# Mutating a minibinder against a thioredoxin-like protein

How does a small helical protein hold a site that mixes exposed backbone, nonpolar side chains and charges? Backbone needs aligned hydrogen bonds, nonpolar surface needs a matching shape, and charged groups need partners or water. The target posing this problem is a thioredoxin-like fold domain-containing protein from Burkholderiales.

Target sequence: MPAASQSGIQNSAKTPFLAWPADLRQAALAAHARGEPIVLMVSLPGCPWCELLRRNYLGPMQSEGVAAYEFMLQERNRNLIDFRAQRTTPAAFSTANKVTMTPTVLFLGREGQEVAPRIEGVASADFIGAILDERLATARARIKTMR

Starting 93-residue binder: QLIYFMLDPELLSAEELLEMVEHFEKVLFFFIKKNNVDESVIDNFRKLAEEFEEAVKKGESDEKLDKLFDEVRAEFSKQMMKLIDLEEEKRKQ

In silico complex, binder last:
Amino acid sequence: MPAASQSGIQNSAKTPFLAWPADLRQAALAAHARGEPIVLMVSLPGCPWCELLRRNYLGPMQSEGVAAYEFMLQERNRNLIDFRAQRTTPAAFSTANKVTMTPTVLFLGREGQEVAPRIEGVASADFIGAILDERLATARARIKTMR
Amino acid sequence: QLIYFMLDPELLSAEELLEMVEHFEKVLFFFIKKNNVDESVIDNFRKLAEEFEEAVKKGESDEKLDKLFDEVRAEFSKQMMKLIDLEEEKRKQ
């Protein structure tokens, strides 16, 4: 589990940071074996809706076994392994995947393909939970049809 | 409909940062009205937003604009988290 002193200190003093995806390829393979997508939230420090998603939705979902991960959009000096087994950073990964706003929630299959439409921002605070549930269900259904 | 989001400020021009400040204000106002909160709670945010806008108009240095924007963002986050907590408390009742 990432340390509580990460870039989420200002926002996540009340809630734990989601998991750091040191190796997205390995995480995705393990999740796929369980019929699960990778659920990746791209955040920024001081993002209230990122905190809401973490606290009320993605954190509880992770506790129930969802492969939920998080990194910060602006991180340029923290390395991770991408779906092509190559070194990248959150900033470079975000650019490559056209992630420009937070929160963005990606639903990724074993090869990094989006297996449900991403969530960009929060359009309705009253319905975000239902939208997350629908996207997760869509992703799981898609994964069942994949090898 | 109003969509809440935050862009990476390191990638934005002064004009784009000002657009982001205007977005923050719209979001705060929406939630204040939704929750029947006194508008005065965002007076400090508005003061900081005006200071930032004036700094942009004056052509202040990027360093000063970044510092002022960080102050605006911090105040936005502070007030927005209070509104989120308020809504959560109302849902528990």

All structures and effects on binding here come from a prediction model, so they are plausible guesses rather than measurements.

At the start, the binder's N-terminal loop forms backbone hydrogen bonds from Tyr4 to target Val122 and from Met6 to target Thr102. Binder helix 3 lies across target Gly46, Pro48 and Trp49, and helix 1 also reaches that tryptophan. Each step mutates the best design so far, called the parent.

## Step 1: Leu2Met/Phe5Glu

With Leu2Met/Phe5Glu, computed binding goes down sharply. In the parent's loop, Leu2 grazes target Val122 and Ala123, while Phe5 rests on target Met101. The variant has no reliable pose, possibly because a carboxylate suits that methionine poorly.

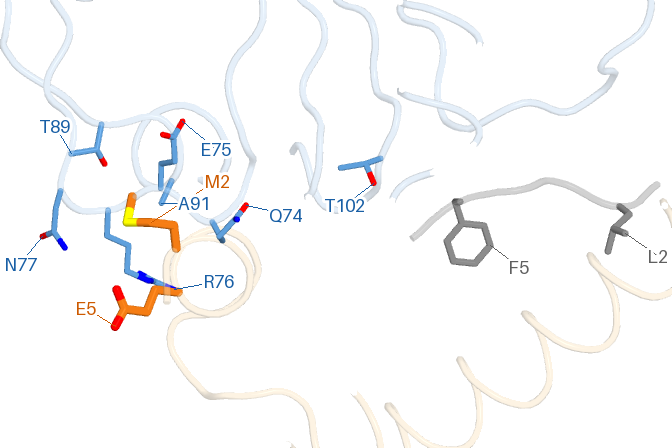
Leu2Met/Phe5Glu laid onto the parent's pose, with old side chains gray, new ones orange, and target residues including Gln74, Arg76 and Thr102 blue. In every panel, a dashed line is a polar contact in that particular model; a bond that most other predictions lack is treated as absent in the text.

## Step 2: Leu2Lys/Leu7Gln

Leu2Lys/Leu7Gln gives a poorer predicted binder. Position 2 still brushes target Val122 and Ala123, and position 7 still lies against target Met101. These unchanged contacts leave the decline unexplained.

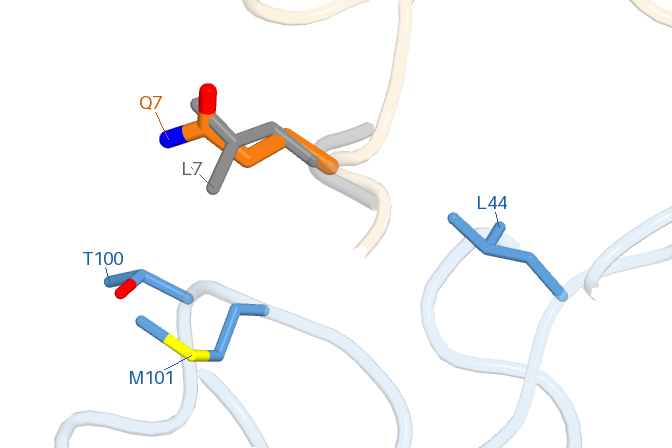
Leu7Gln beside target Leu44, Thr100 and Met101.

## Step 3: Tyr4Phe/Leu7Arg

Tyr4Phe/Leu7Arg is predicted to be advantageous and becomes the parent. Binder Phe4 retains the contact with target Trp49 and the backbone bond to Val122, and now also packs against that valine. Binder Arg7 leaves target Met101 and only skims Leu44 and Thr100. Losing the hydroxyl may suit the ring's nonpolar surroundings, though neither mutation is tested alone.

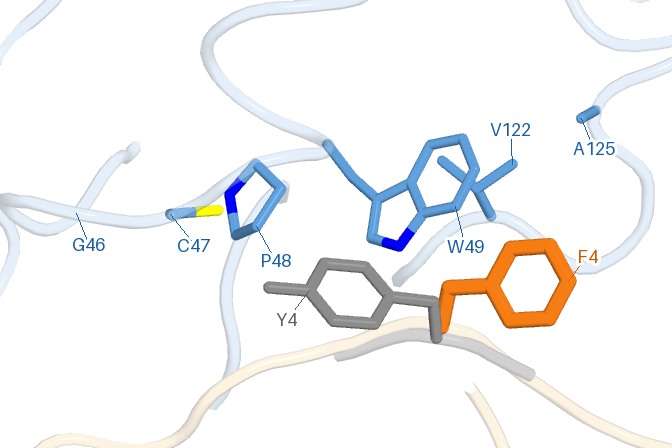
Tyr4Phe with target Trp49, Val122 and Ala125.

## Step 4: Asp8Ser/Met80Lys

Asp8Ser/Met80Lys is predicted to be very damaging, leaving no dependable pose. The parent's Asp8 touches target Leu73 and Gln74 and pairs with Arg76, while its Met80 covers target Pro48 and Trp49. Removing a salt bridge and putting charge on nonpolar rings could both hurt.

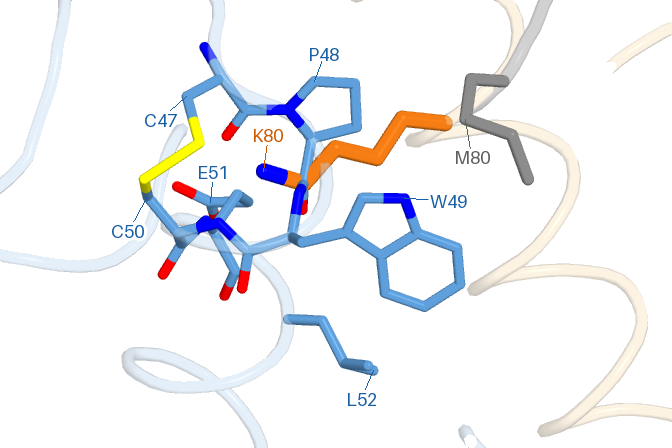
Met80Lys laid onto the parent's pose near target Pro48 and Trp49.

## Step 5: Met6Val/Arg7Asp

Computed binding falls steeply with Met6Val/Arg7Asp, and placement becomes uncertain. Binder Arg7 has only marginal contacts to lose, but Met6 lies on target Gly46 and Cys47 while bonding to Thr102. Short, branched valine may fit badly there, and the charge reversal may contribute.

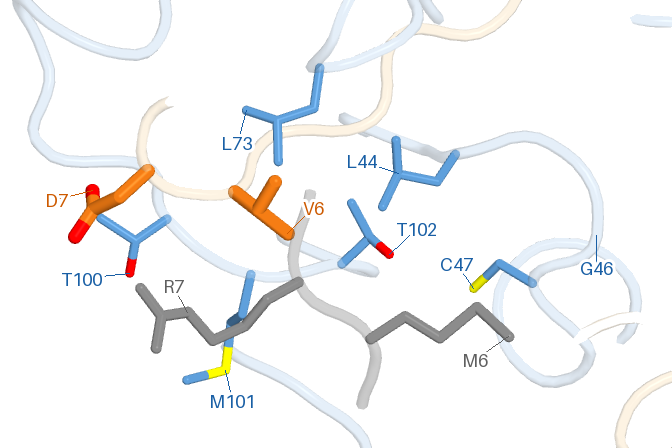
Met6Val/Arg7Asp laid onto the parent's pose near target Gly46, Cys47 and Thr102.

## Step 6: Phe31Gln/Ile84Val

The Phe31Gln/Ile84Val variant is a poorer predicted binder. On helix 1, Phe31 meets target Trp49 and Ala125, whereas glutamine hardly reaches the tryptophan. On helix 3, Val84 keeps target Trp49 and Leu52 but loses Pro48. Thinner nonpolar cover is a likely cause, and binder Glu88 also loses its salt bridge to target Arg55.

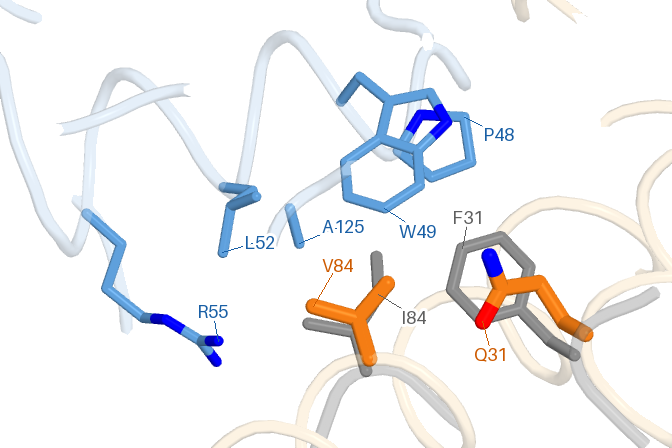
Phe31Gln/Ile84Val around target Pro48, Trp49 and Leu52.

## Step 7: Ile3Lys/Phe29Lys

Ile3Lys/Phe29Lys is predicted to be tolerated, with little change, so the parent stays. Binder Lys3 keeps isoleucine's contact with target Gly121 and adds a hydrogen bond to the Glu120 backbone, which may merely replace one to water. Binder position 29 makes no lasting contact with either side chain.

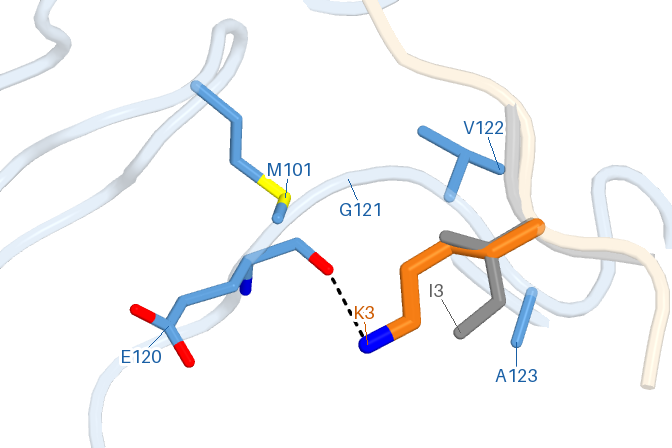
Ile3Lys alongside target Glu120 and Gly121.

## Step 8: Met6Tyr/Glu88Gln

Met6Tyr/Glu88Gln sends computed binding far down. Binder Tyr6 keeps methionine's contacts and adds target Leu44 and Pro48. Binder Gln88 trades the salt bridge with target Arg55 for contact with Leu52 and a hydrogen bond to Asn56. A crowded ring or the lost charge pair may outweigh these additions.

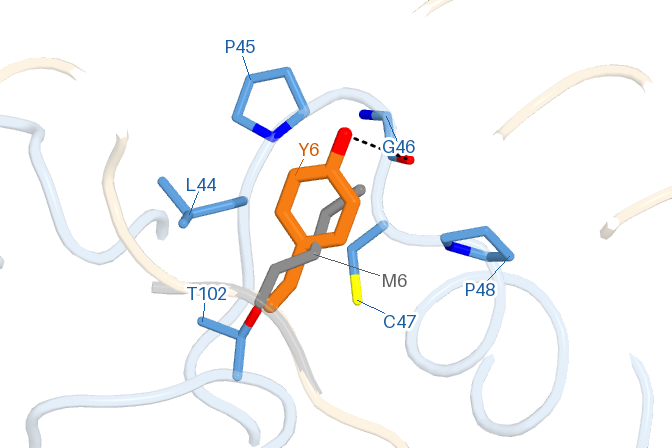
Met6Tyr among target Leu44, Gly46, Cys47 and Pro48.

## Step 9: Glu10Tyr/Met81Gln

Glu10Tyr/Met81Gln makes a much poorer predicted binder, without a trustworthy pose. In the parent, loop residue Glu10 pairs with target Arg76, and helix 3 residue Met81 leans on target Pro48 and Glu51. Polar glutamine may cover the proline poorly, but the two effects cannot be separated.

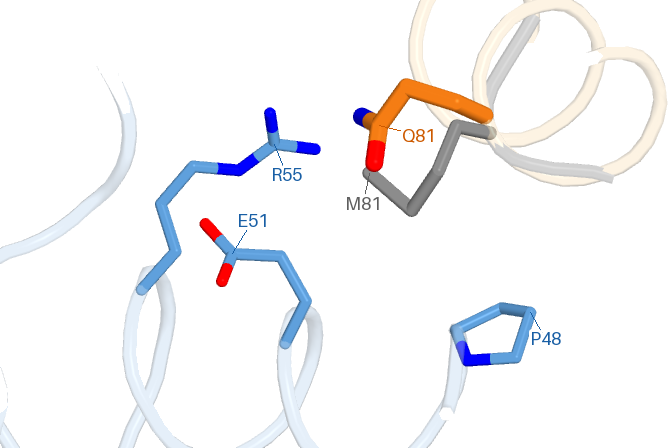
Met81Gln laid onto the parent's pose near target Pro48, Glu51 and Arg55.

## Step 10: Phe4Leu/Glu88Leu

Computed binding goes down with Phe4Leu/Glu88Leu. Binder Leu4 preserves phenylalanine's contacts using a smaller surface, while Leu88 gives up the salt bridge to target Arg55 for glancing contacts. New packing of binder Ile3 on target Ala123 and binder Arg91 on target Asp126 apparently does not compensate.

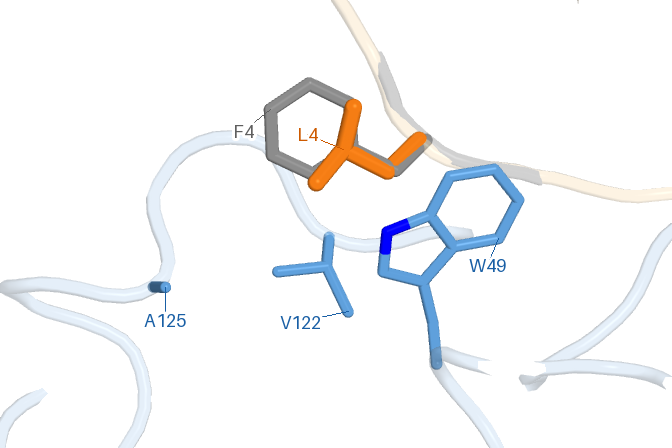
Phe4Leu next to target Trp49, Val122 and Ala125.

## Step 11: Phe4Asp/Asp8Glu

Phe4Asp/Asp8Glu is predicted to be severely damaging, and no clear pose emerges. Aspartate replaces the binder ring that covers target Trp49 and Val122, probably a costly place for charge. Binder Glu8 keeps its charge, though its extra length could disturb pairing with target Arg76.

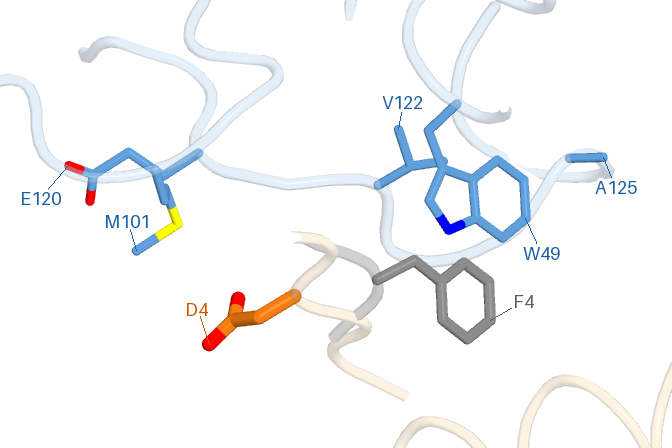
Phe4Asp with target Trp49, Glu120 and Val122.

## Step 12: Ile3Met/Phe31Tyr

Ile3Met/Phe31Tyr leaves computed binding about level and is not kept. Binder Met3 extends its contact from target Gly121 to Val122 and Ala123, while binder Tyr31 sits more loosely than phenylalanine on target Trp49 and Ala125. The effects may cancel, or both may be small.

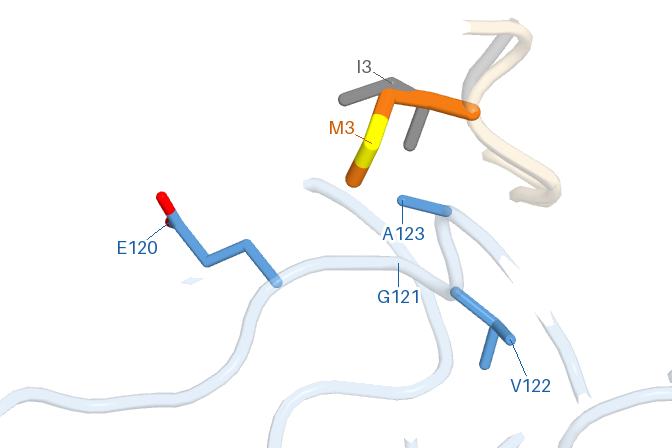
Ile3Met along target Gly121, Val122 and Ala123.

## Step 13: Glu10Gln/Phe31Tyr

With Glu10Gln/Phe31Tyr, computed binding goes up, and both mutations enter the parent. Binder Gln10 replaces the salt bridge to target Arg76 with a hydrogen bond. Binder Tyr31 holds target Trp49 but leaves Ala125, and binder Ile3 gains target Ala123. Since Tyr31 brings no net gain in step 12, Gln10 may matter more, although the accompanying mutations confound the comparison.

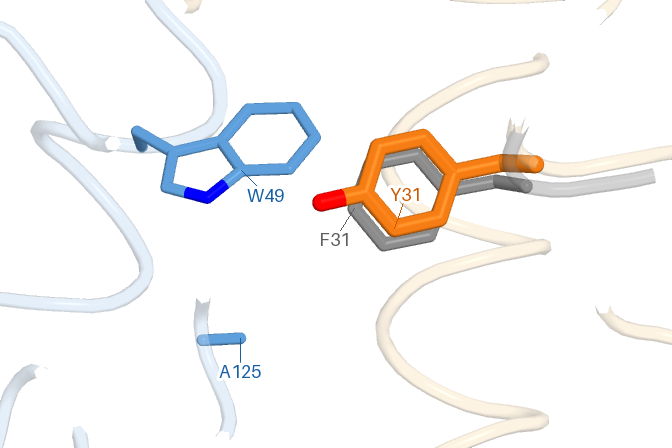
Phe31Tyr beside target Trp49 and Ala125.

## Step 14: Gln10Asp/Glu88Ile

Gln10Asp/Glu88Ile is predicted to be damaging. Binder Asp10 restores a salt bridge to target Arg76, but Ile88 exchanges polar bonds with target Arg55 and Asn56 for packing against Leu52. Glutamine, leucine and isoleucine at 88 all accompany declines, suggesting that this carboxylate matters.

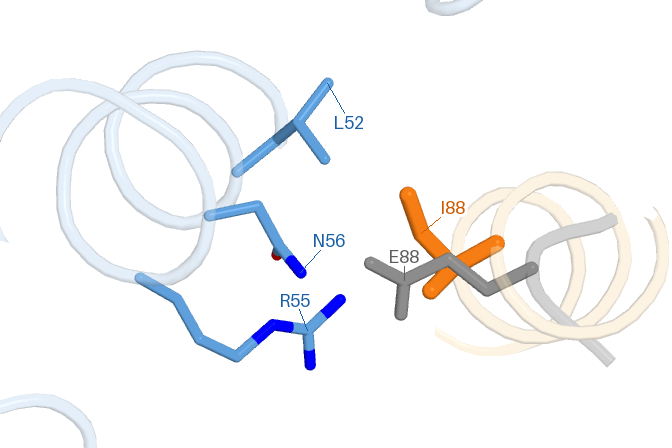
Glu88Ile near target Leu52, Arg55 and Asn56.

## Step 15: Phe5Ala/Ser77His

Phe5Ala/Ser77His yields a far poorer predicted binder. Binder Ala5 still touches target Met101, but offers only a methyl group. On helix 3, His77 loses serine's hydrogen bond to the target Gly46 backbone while gaining Pro48 contact and a bond to Glu51. Either the missing ring or the lost backbone bond could be responsible.

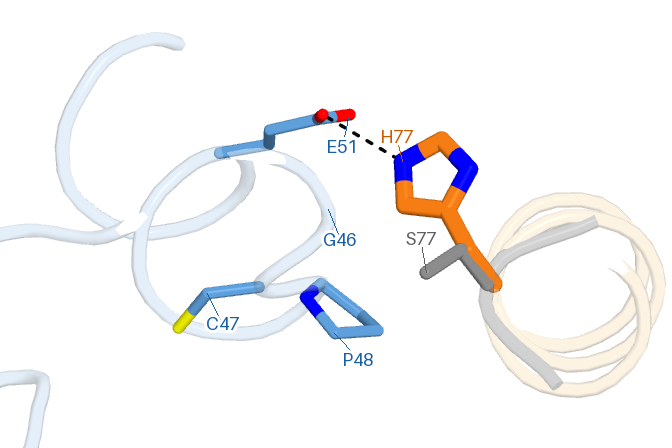
Ser77His with target Gly46, Pro48 and Glu51.

## Step 16: Phe5Ala/Gln10Asp

Computed binding drops heavily with Phe5Ala/Gln10Asp, and the pose shifts. Binder Ala5 scarcely reaches target Met101, and Asp10 bonds to target Gln74 instead of Arg76. Binder Ile3, Asp8 and Tyr31 lose target Gly121, Arg76 and Trp49, respectively. Every Phe5 replacement accompanies a large decline, so its ring probably steadies the loop.

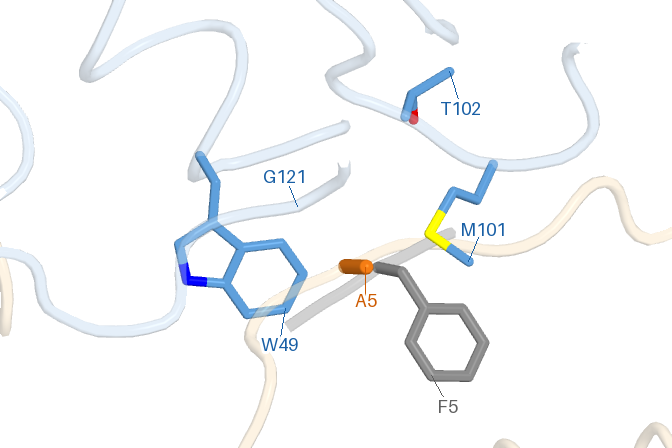
Phe5Ala near target Met101, Thr102 and Gly121.

## Step 17: Ser77Arg/Ile84Tyr

Ser77Arg/Ile84Tyr is predicted to be highly damaging. Binder Arg77 swaps the backbone bond at target Gly46 for a salt bridge to Glu51. Binder Tyr84 keeps isoleucine's contacts and adds a hydrogen bond to target Trp49. However, binder Glu88 loses target Arg55 and Asn56, suggesting that the added bulk unsettles helix 3.

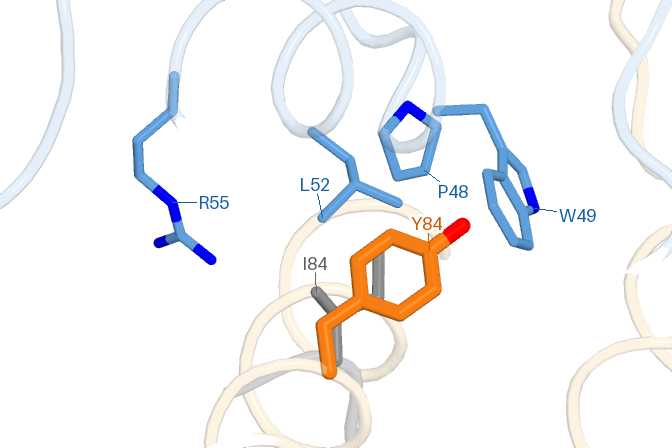
Ile84Tyr against target Pro48, Trp49 and Leu52.

## Step 18: Lys34Ile/Arg91Glu

Lys34Ile/Arg91Glu lowers computed binding. On helix 1, Ile34 loses lysine's faint contact with target Asp126. On helix 3, Glu91 turns a salt bridge with that aspartate into a meeting of like charges, the probable cost.

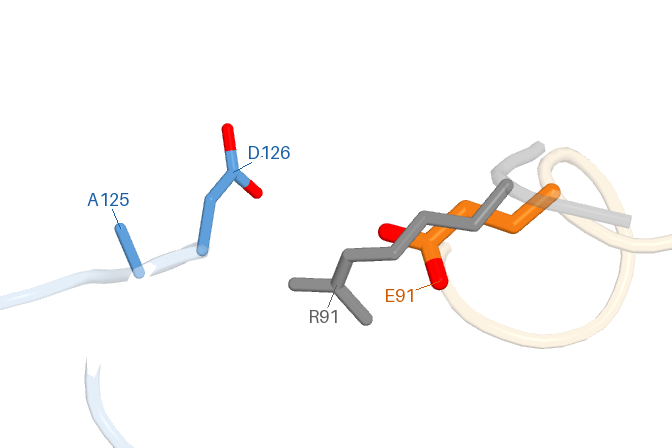
Arg91Glu beside target Ala125 and Asp126.

## Step 19: Met6His/Ile84Leu

Met6His/Ile84Leu is a much poorer predicted binder and cannot be placed reliably. The parent's Met6 fits against target Gly46 and Cys47, and its Ile84 against target Pro48, Trp49 and Leu52. A rigid polar ring and altered branching may each spoil that fit.

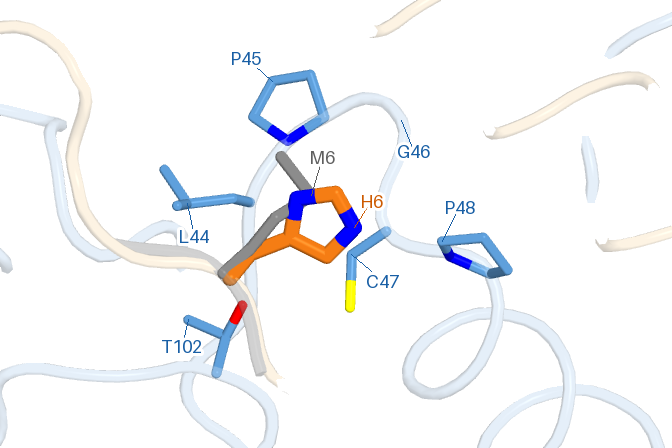
Met6His with target Gly46, Cys47 and Thr102.

## The final design: Tyr4Phe/Leu7Arg/Glu10Gln/Phe31Tyr

The best design is the parent from step 13, a far better predicted binder than the start, with a confidently modelled interface.

Final sequence: QLIFFMRDPQLLSAEELLEMVEHFEKVLFFYIKKNNVDESVIDNFRKLAEEFEEAVKKGESDEKLDKLFDEVRAEFSKQMMKLIDLEEEKRKQ

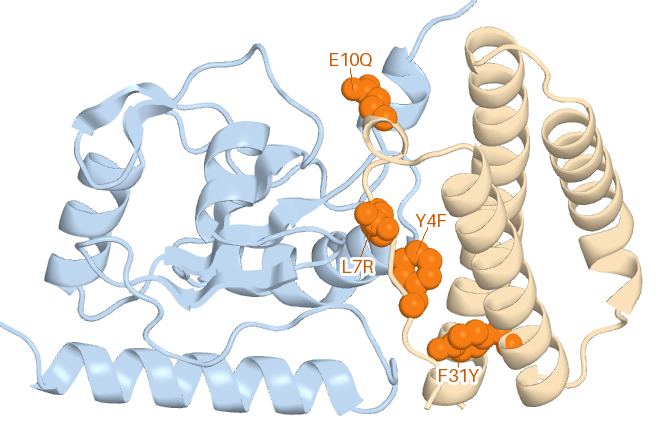
The final complex, with the target pale blue, the binder pale orange and side chains that differ from the start as orange spheres.

## What this target wants

The predictions favor a binder loop whose backbone bonds to target Val122 and Thr102, supported by nonpolar side chains: Phe4 on target Trp49, Phe5 on target Met101 and flexible Met6 on target Gly46 and Cys47. Binder Asp8 and neutral Gln10 suit target Arg76, while binder position 3 accepts varied chemistry.

On the binder's helices, they favor an aromatic residue at 31, small Ser77 at the target backbone, and nonpolar Met80, Met81 and Ile84 around target Pro48. Binder Asp85 and Glu88 complement target Arg55, and binder Arg91 complements target Asp126.

Because the mutations come in pairs, these preferences are inferences. The predictions argue against charge on the nonpolar patches, shrinking Phe5, replacing Met6, enlarging Ser77 and removing the charge pairs at 88 and 91, even when a substitute makes new contacts.